Student: The target is the thiosulfate sulfurtransferase GlpE from Mycobacteriales: MSRIDRILDAARSRYRRLPADEVPEALRRGAVLVDIRPQAQRAREGEVPGALVIERNVLEWRCDPTSDARLPQAVDDDVEWVILCSEGYTSSLAAAVLLDLGLHRATDVIGGYHALQAAVLLAELEPLGRC

The starting binder is an antibody Fv, with heavy (HC) and light (LC) chains each numbered sequentially: VH: EVQLVQSGAEVKKPGASVKVSCKASGYTLTDYPIHWVRQAPGQGLEWIGYIYAKVDATTYRRKFQGRVTMTADTSTSTVYMELSSLRSEDTAVYYCARLDLTLGRFDYWGQGTLVTVSS VL: DVQVTQSPSSLSASVGDRVTITCRSSQSLQLSNGKNFLSWYLHKPGKAPQLLIYEASNRASGVPDRFSGSGSGTDFTLTISSLQPEDFATYYCQQARGGTWTFGQGTKVEIK

Modelled complex:
């Protein structure tokens, strides 16, 4: 087992990861789905409707409700942040860092973008900005 | 050419488990989800669940949750479906099928595996 | 789960007849991109199912043009414009909304 695999296992032991088929219900209860993939990766793979795009390198400052760089969605520590990457690896590390910030409802999507695609759920998600 | 070849027929007793294999050839197993569908005698088609080997993601129909396990061995290009705590109503022909991710359709099917559960 | 119900459960027809089979879904199968995730399959005893129609109205490769699909939302139709001897089979609609996959109960098309 590599060192990064041990760190990944440790991160995933701190919270319940979200299966792709539970993502639509999470959004209905008010979770914020976050796509941390770089723009080039999103262009190659496809966009995720209903996801807020926050690239990995700024994620913590955008989600921290005490940060001057916070997004409007980062209202308090009770926000359910659902982190998505391509295959569900770096999103687990990102979720763990958000837990370190006190964002106790942070989680990630098992299998990432590709799992949503396999479940044919991408077209079921509503674009952001709907009222 | 794309083929899905399943293991042979099985006869099991109630309470036992069965593991059916589906070997893929003509494409890379990790590129497409594999679904399992069954047909009991005199009944229609019933979806069981799927595995997407690319990211080791599985989804099972709620009726089968807790009794079904799907796994993949990418080195042999093979997926497996294991159904436990068998009952007589699990007697059926079990099919594996490949999902086309873009079009949401089953484009290739295995030949079917008859599983008979009898005392 | 999204349920789909076919009508009729069976029918008798002669070669050359126009055959219509309907499929009704408990929820809309139309996605935000306008596509309908409804497929039609043909199934003969001892053979694997064969895809006929996907996305409600698109014929699969190699499927004769006598097969057509129509409908959107909750109501869908498979039409065989002139029934051929090889078309006597059981037909299934199948939905893929909500991360689950369900088949209709089937419609058996028999020779009159």
């Amino acid at each position: 087992m590599s060192r990064i695999d041990r760190i990944l296992d440790a991160a995933r032991s701190r919270y319940r990861r979200l299966p792709a088929d539970e993502v639509p219900e999470a959004l209905r209860r008010g979770a914020v789905l976050v796509d941390i993939r770089p723009q080039a990766q999103r262009a190659r793979e496809g966009e995720v409707p209903g996801a807020l795009v926050i690239e990995r390198n700024v994620l913590e400052w955008r989600c921290d409700p005490t940060s001057d760089a916070r997004l409007p969605q980062a209202v308090d520590d009770d926000v359910e942040w659902v982190i998505l990457c391509s295959e569900g690896y770096t999103s687990s590390l990102a979720a763990a860092v958000l837990l370190d910030l006190g964002l106790h409802r942070a989680t990630d999507v098992i299998g990432g973008y590709h799992a949503l695609q396999a479940a044919v759920l991408l077209a079921e998600l509503e674009p952001l900005g709907r009222c | 050419e794309v083929q899905l070849v399943q293991s042979g027929a099985e006869v099991k007793k109630p309470g036992a488990s069965v593991k059916v294999s589906c070997k893929a050839s003509g494409y890379t197993l990790t590129d497409y989800p594999i679904h399992w569908v069954r047909q009991a005698p005199g009944q229609g088609l019933e979806w069981i669940g799927y595995i997407y080997a690319k990211v080791d993601a599985t989804t099972y129909r709620r009726k089968f949750q807790g009794r079904v396990t799907m796994t993949a061995d990418t080195s042999t290009s093979t997926v497996y479906m294991e159904l436990s705590s068998l009952r007589s109503e699990d007697t059926a022909v079990y099919y594996c099928a490949r999902l086309d991710l873009t079009l949401g359709r089953f484009d290739y099917w295995g030949q079917g595996t008859l599983v008979t559960v009898s005392s | 789960d999204v349920q789909v119900t076919q009508s009729p459960s069976s029918l008798s027809a002669s070669v050359g007849d126009r055959v219509t089979i309907t499929c009704r879904s408990s929820q809309s199968l139309q996605l935000s991109n306008g596509k309908n995730f409804l497929s039609w399959y043909l199934h003969k005893p001892g053979k694997a199912p064969q895809l006929l129609i996907y996305e409600a109205s698109n014929r699969a490769s190699g499927v004769p043009d006598r097969f057509s699909g129509s409908g959107s939302g909750t109501d869908f139709t498979l039409t065989i414009s002139s029934l051929q001897p090889e078309d006597f089979a059981t037909y299934y609609c199948q939905q893929a909304r909500g991360g689950t996959w369900t088949f209709g109960q089937g419609t058996k098309v028999e020779i009159k």

What is the site like?

Tutor: It is mostly helical, running from His114 to Pro127, with loop residues Glu87, Ile110 and Gly111 alongside. It includes several alanines, Val120, and the acidic Glu124 and Glu126. All structures and binding effects here are computed, not measured.

Student: What does HC Ala57Val do in CDR-H2?

Tutor: The starting design cannot be placed reliably, so the alanine's contacts are unknown. The mutation is predicted to strengthen binding and is carried forward. Valine grazes target Ile110, Gly111 and Ala115, and its extra nonpolar surface may help settle the loop.

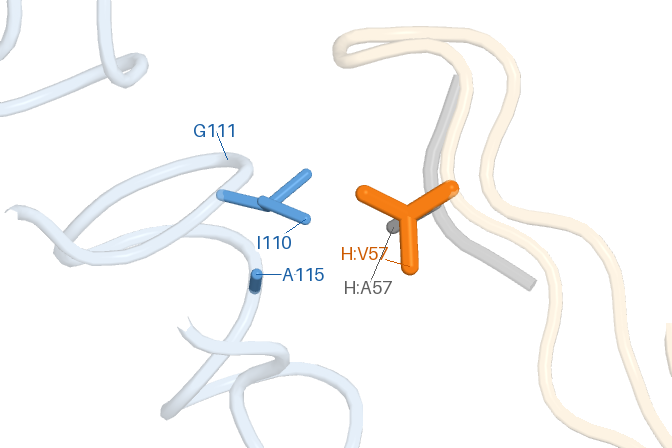
HC Ala57Val, with the old side chain gray, the new one orange, and target Ile110, Gly111 and Ala115 blue. In every panel, a dashed line is a polar contact in that particular model; a bond that most other predictions lack is treated as absent in the text.

Student: And HC Gly104Arg, in CDR-H3?

Tutor: Glycine just reaches target Val120. Predicted binding matches the best design so far, so glycine stays. Arginine also only brushes Val120, and binder contacts with target Ala118, Ala119 and Glu124 are lost elsewhere, without apparent cost.

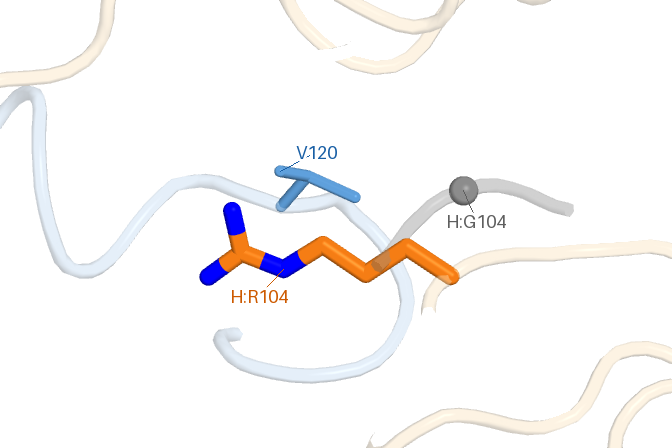
HC Gly104Arg beside target Val120, with the old binder laid onto the new pose.

Student: What about HC Val55Leu, in CDR-H2?

Tutor: Valine rests against target Glu87 and Gly111. The modelled interaction holds steady, and valine is kept. Leucine additionally reaches target His114 and Ala115, so more contact need not mean a better design.

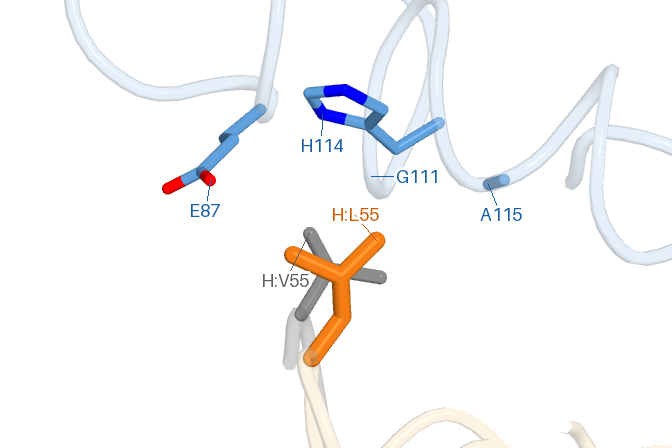
HC Val55Leu with target Glu87, Gly111, His114 and Ala115.

Student: How does HC Tyr50Ile fare in that loop?

Tutor: Tyrosine lies against target Ala118. The mutation is predicted to weaken binding and is dropped. No reliable pose emerges; perhaps isoleucine is too short to replace the ring.

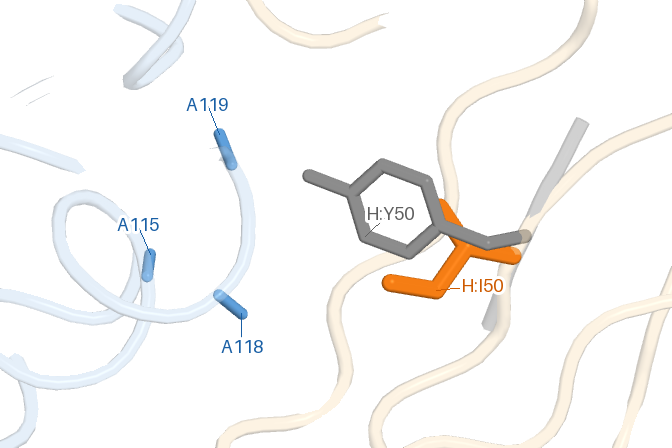
HC Tyr50Ile with target Ala115, Ala118 and Ala119.

Student: What happens with LC Ser32Asp, in CDR-L1?

Tutor: Serine hydrogen-bonds to the backbone of target Ala123. The calculation shows no clear preference, so serine remains. Aspartate loses that bond and sits near the similarly charged target Glu126. Both look unfavorable, so the contacts don't explain the tie.

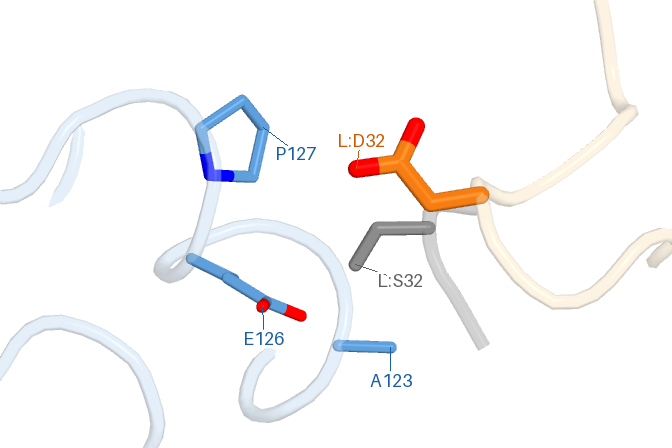
LC Ser32Asp with target Ala123, Glu126 and Pro127.

Student: And HC Tyr50Asn?

Tutor: This removes the ring lying on target Ala118. It is strongly disfavored by the calculation, and tyrosine stays. This design cannot be placed reliably either. Small, polar asparagine probably replaces even less of the ring's packing than isoleucine does.

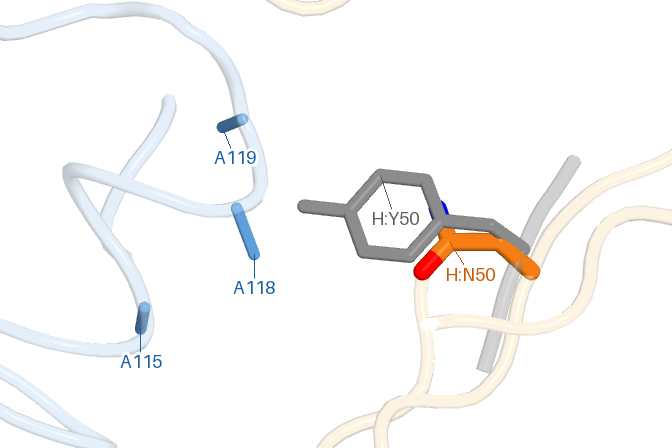
HC Tyr50Asn with target Ala115, Ala118 and Ala119.

Student: What does LC Gly98Tyr do in CDR-L3?

Tutor: Glycine's backbone hydrogen-bonds to target Glu124. Predicted binding is essentially unchanged, and glycine is retained. Tyrosine leans on Glu124 instead, while LC Leu31 loses contact with it, possibly an even trade.

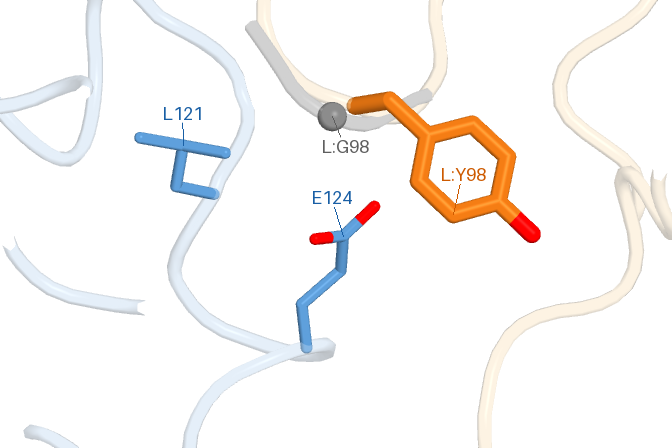
LC Gly98Tyr with target Leu121 and Glu124.

Student: How about HC Val55Ile?

Tutor: Valine contacts target Glu87 and Gly111. The modelled interaction is about as strong as before, so valine stays. Like leucine, isoleucine adds target His114 and Ala115, suggesting that valine already supplies the useful packing.

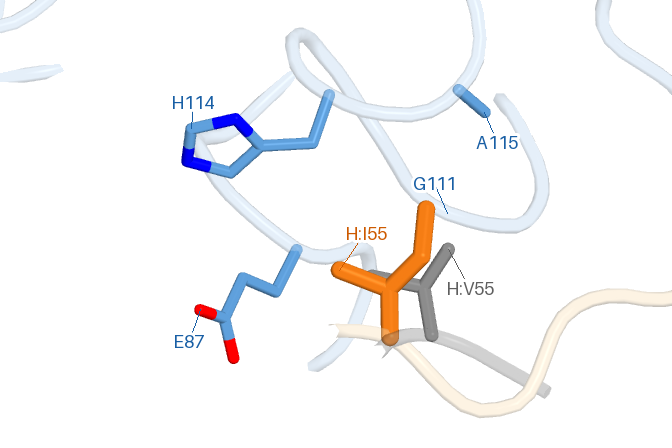
HC Val55Ile with target Glu87, Gly111, His114 and Ala115.

Student: And HC Leu101Phe, in CDR-H3?

Tutor: Leucine sits against target Gln117 and Ala118. The mutation is predicted to boost binding greatly, and joins HC Val57 in the best design so far. Phenylalanine touches the same residues, so new partners don't explain the gain. Its broad, rigid ring may cover that stretch of helix better.

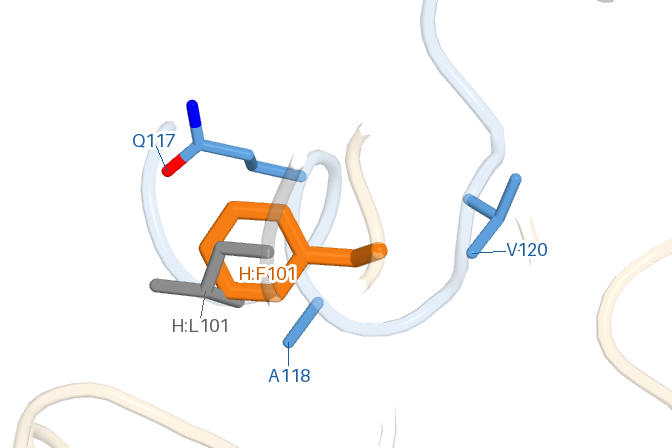
HC Leu101Phe with target Gln117, Ala118 and Val120.

Student: What comes of LC Phe37Arg, in CDR-L1?

Tutor: Phenylalanine presses on target Val120. The modelled interaction gets weaker, so the ring stays. Arginine still meets Val120, but LC Leu31 loses target Ala123, and LC Ser32 loses hydrogen bonds to target Ala123 and Glu126. A charge beside nonpolar valine may unsettle the loop.

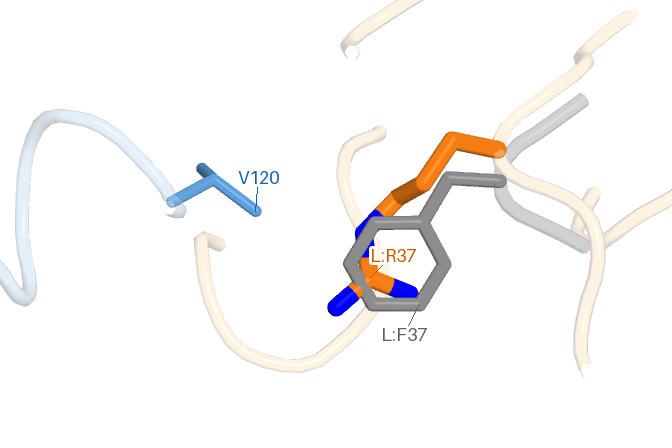
LC Phe37Arg with target Val120.

Student: What about HC Tyr52Gln, in CDR-H2?

Tutor: Tyrosine spans target His114 and Ala118. The mutation is predicted to diminish binding and is set aside. Glutamine keeps only Ala118, which HC Phe101 now stops touching. The tyrosine ring probably both covers His114 and supports neighboring packing.

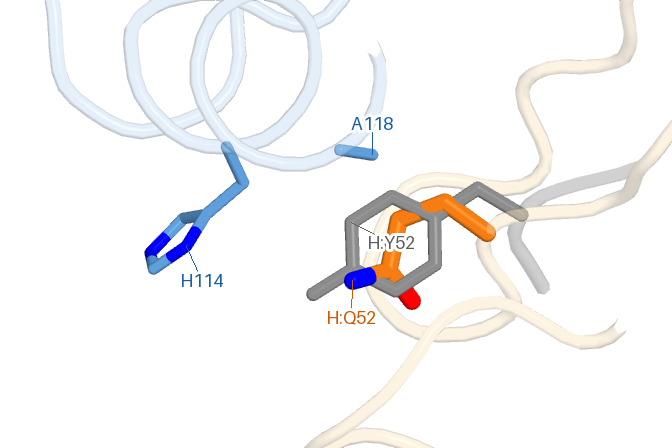
HC Tyr52Gln with target His114 and Ala118.

Student: And HC Gly104Ala?

Tutor: In the best design so far, this glycine has no consistent target contact. Alanine is favored by the calculation and carried forward. It skims target Val120, while LC contacts with target Ala123 and Ala119 disappear, so contacts hardly explain the gain. A methyl group might steady CDR-H3 without arginine's bulk and charge.

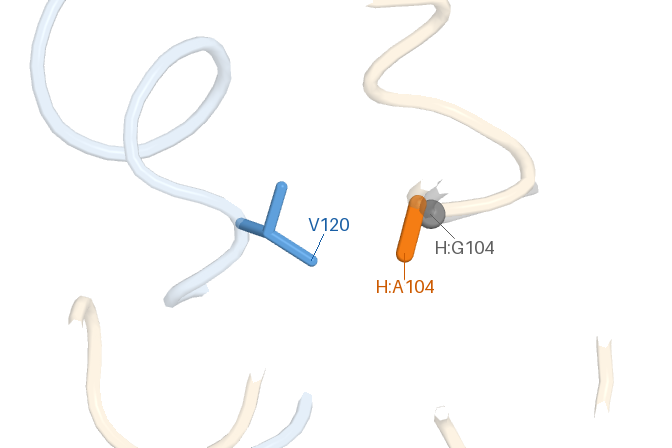
HC Gly104Ala with target Val120.

Student: What does HC Phe106Tyr do in CDR-H3?

Tutor: Phenylalanine makes no lasting contact with the target. Predicted binding stays level, and phenylalanine remains. Tyrosine doesn't engage the target either, so its hydroxyl presumably has little to offer.

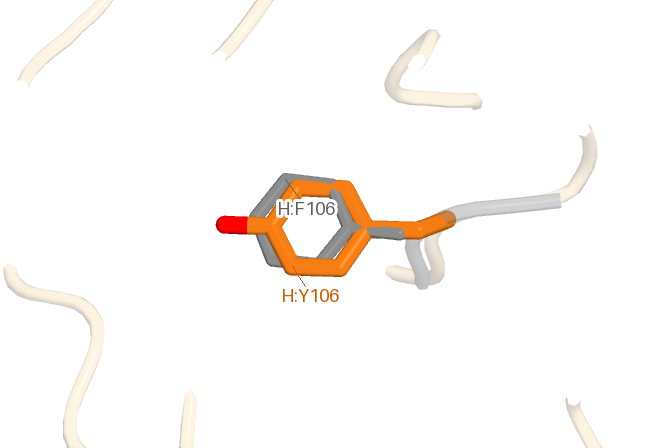
Close-up of HC Phe106Tyr.

Student: How does HC Leu99Trp fare in the same loop?

Tutor: Leucine lightly touches target Ala118 and Val120. The modelled interaction gets much weaker, so leucine is kept. Tryptophan presses on Val120 and LC contacts with target Ala123 and Ala119 return, but HC Phe101 loses Ala118. The bulky ring may displace more valuable packing.

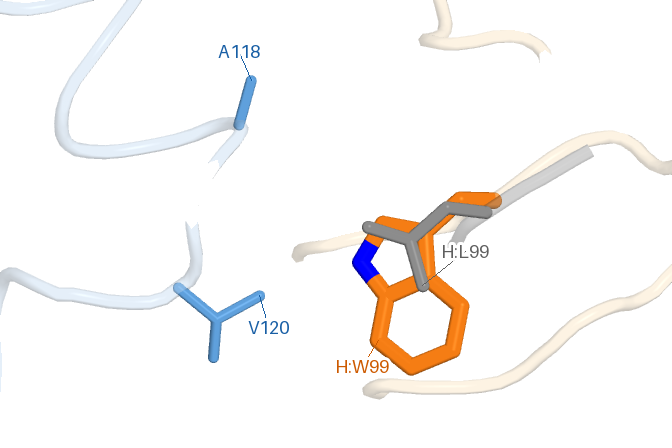
HC Leu99Trp with target Ala118 and Val120.

Student: And HC Val55Phe?

Tutor: Valine still rests on target Glu87 and Gly111. The mutation is predicted to weaken binding sharply and is rejected. Phenylalanine keeps Glu87 but trades Gly111 for target His114. HC Lys54 loses His114, although HC Val57 gains target Ala115. Since leucine and isoleucine are tolerated, the ring is probably too large or rigid here.

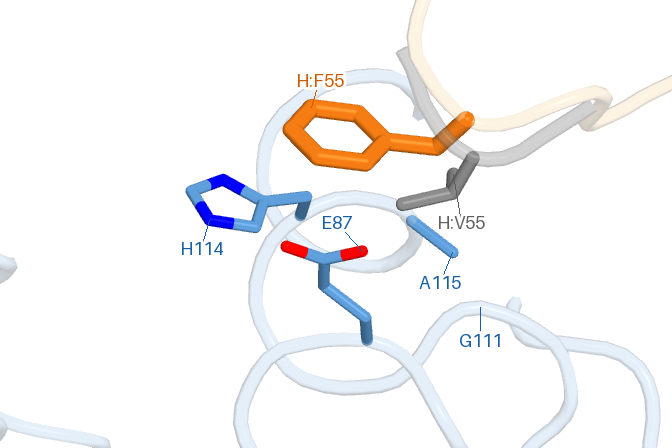
HC Val55Phe with target Glu87, Gly111, His114 and Ala115.

Student: Which design is best overall?

Tutor: The one combining HC Ala57Val, Leu101Phe and Gly104Ala. It is predicted to bind far more strongly than the start, with a confidently modelled interface. Its sequence is: VH: EVQLVQSGAEVKKPGASVKVSCKASGYTLTDYPIHWVRQAPGQGLEWIGYIYAKVDVTTYRRKFQGRVTMTADTSTSTVYMELSSLRSEDTAVYYCARLDFTLARFDYWGQGTLVTVSS VL: DVQVTQSPSSLSASVGDRVTITCRSSQSLQLSNGKNFLSWYLHKPGKAPQLLIYEASNRASGVPDRFSGSGSGTDFTLTISSLQPEDFATYYCQQARGGTWTFGQGTKVEIK

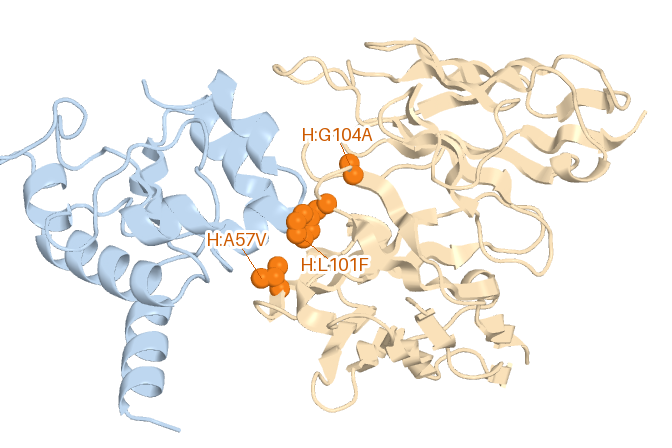
The final complex, with the target pale blue, the binder pale orange, and side chains that differ from the start as orange spheres.

Student: So what does this target want from a binder?

Tutor: The predictions favor aromatic rings around target His114, Gln117 and Ala118, supplied by HC Tyr50, Tyr52 and Phe101. They favor nonpolar cover for target Val120, from LC Phe37, with LC Trp101 alongside. Beside the target's loop residues, they favor moderate aliphatic side chains: valine at HC 57, and valine, leucine or isoleucine at HC 55. Alanine does best among the residues tried at HC 104.

In the model, target Glu124 is held by a salt bridge from LC Arg97, a backbone hydrogen bond from LC Gly98 and packing from LC Leu31, though no design tests the salt bridge.

The calculations argue against giving up the rings at HC 50 and 52, putting arginine at LC 37, or crowding HC 55 and 99 with large aromatics.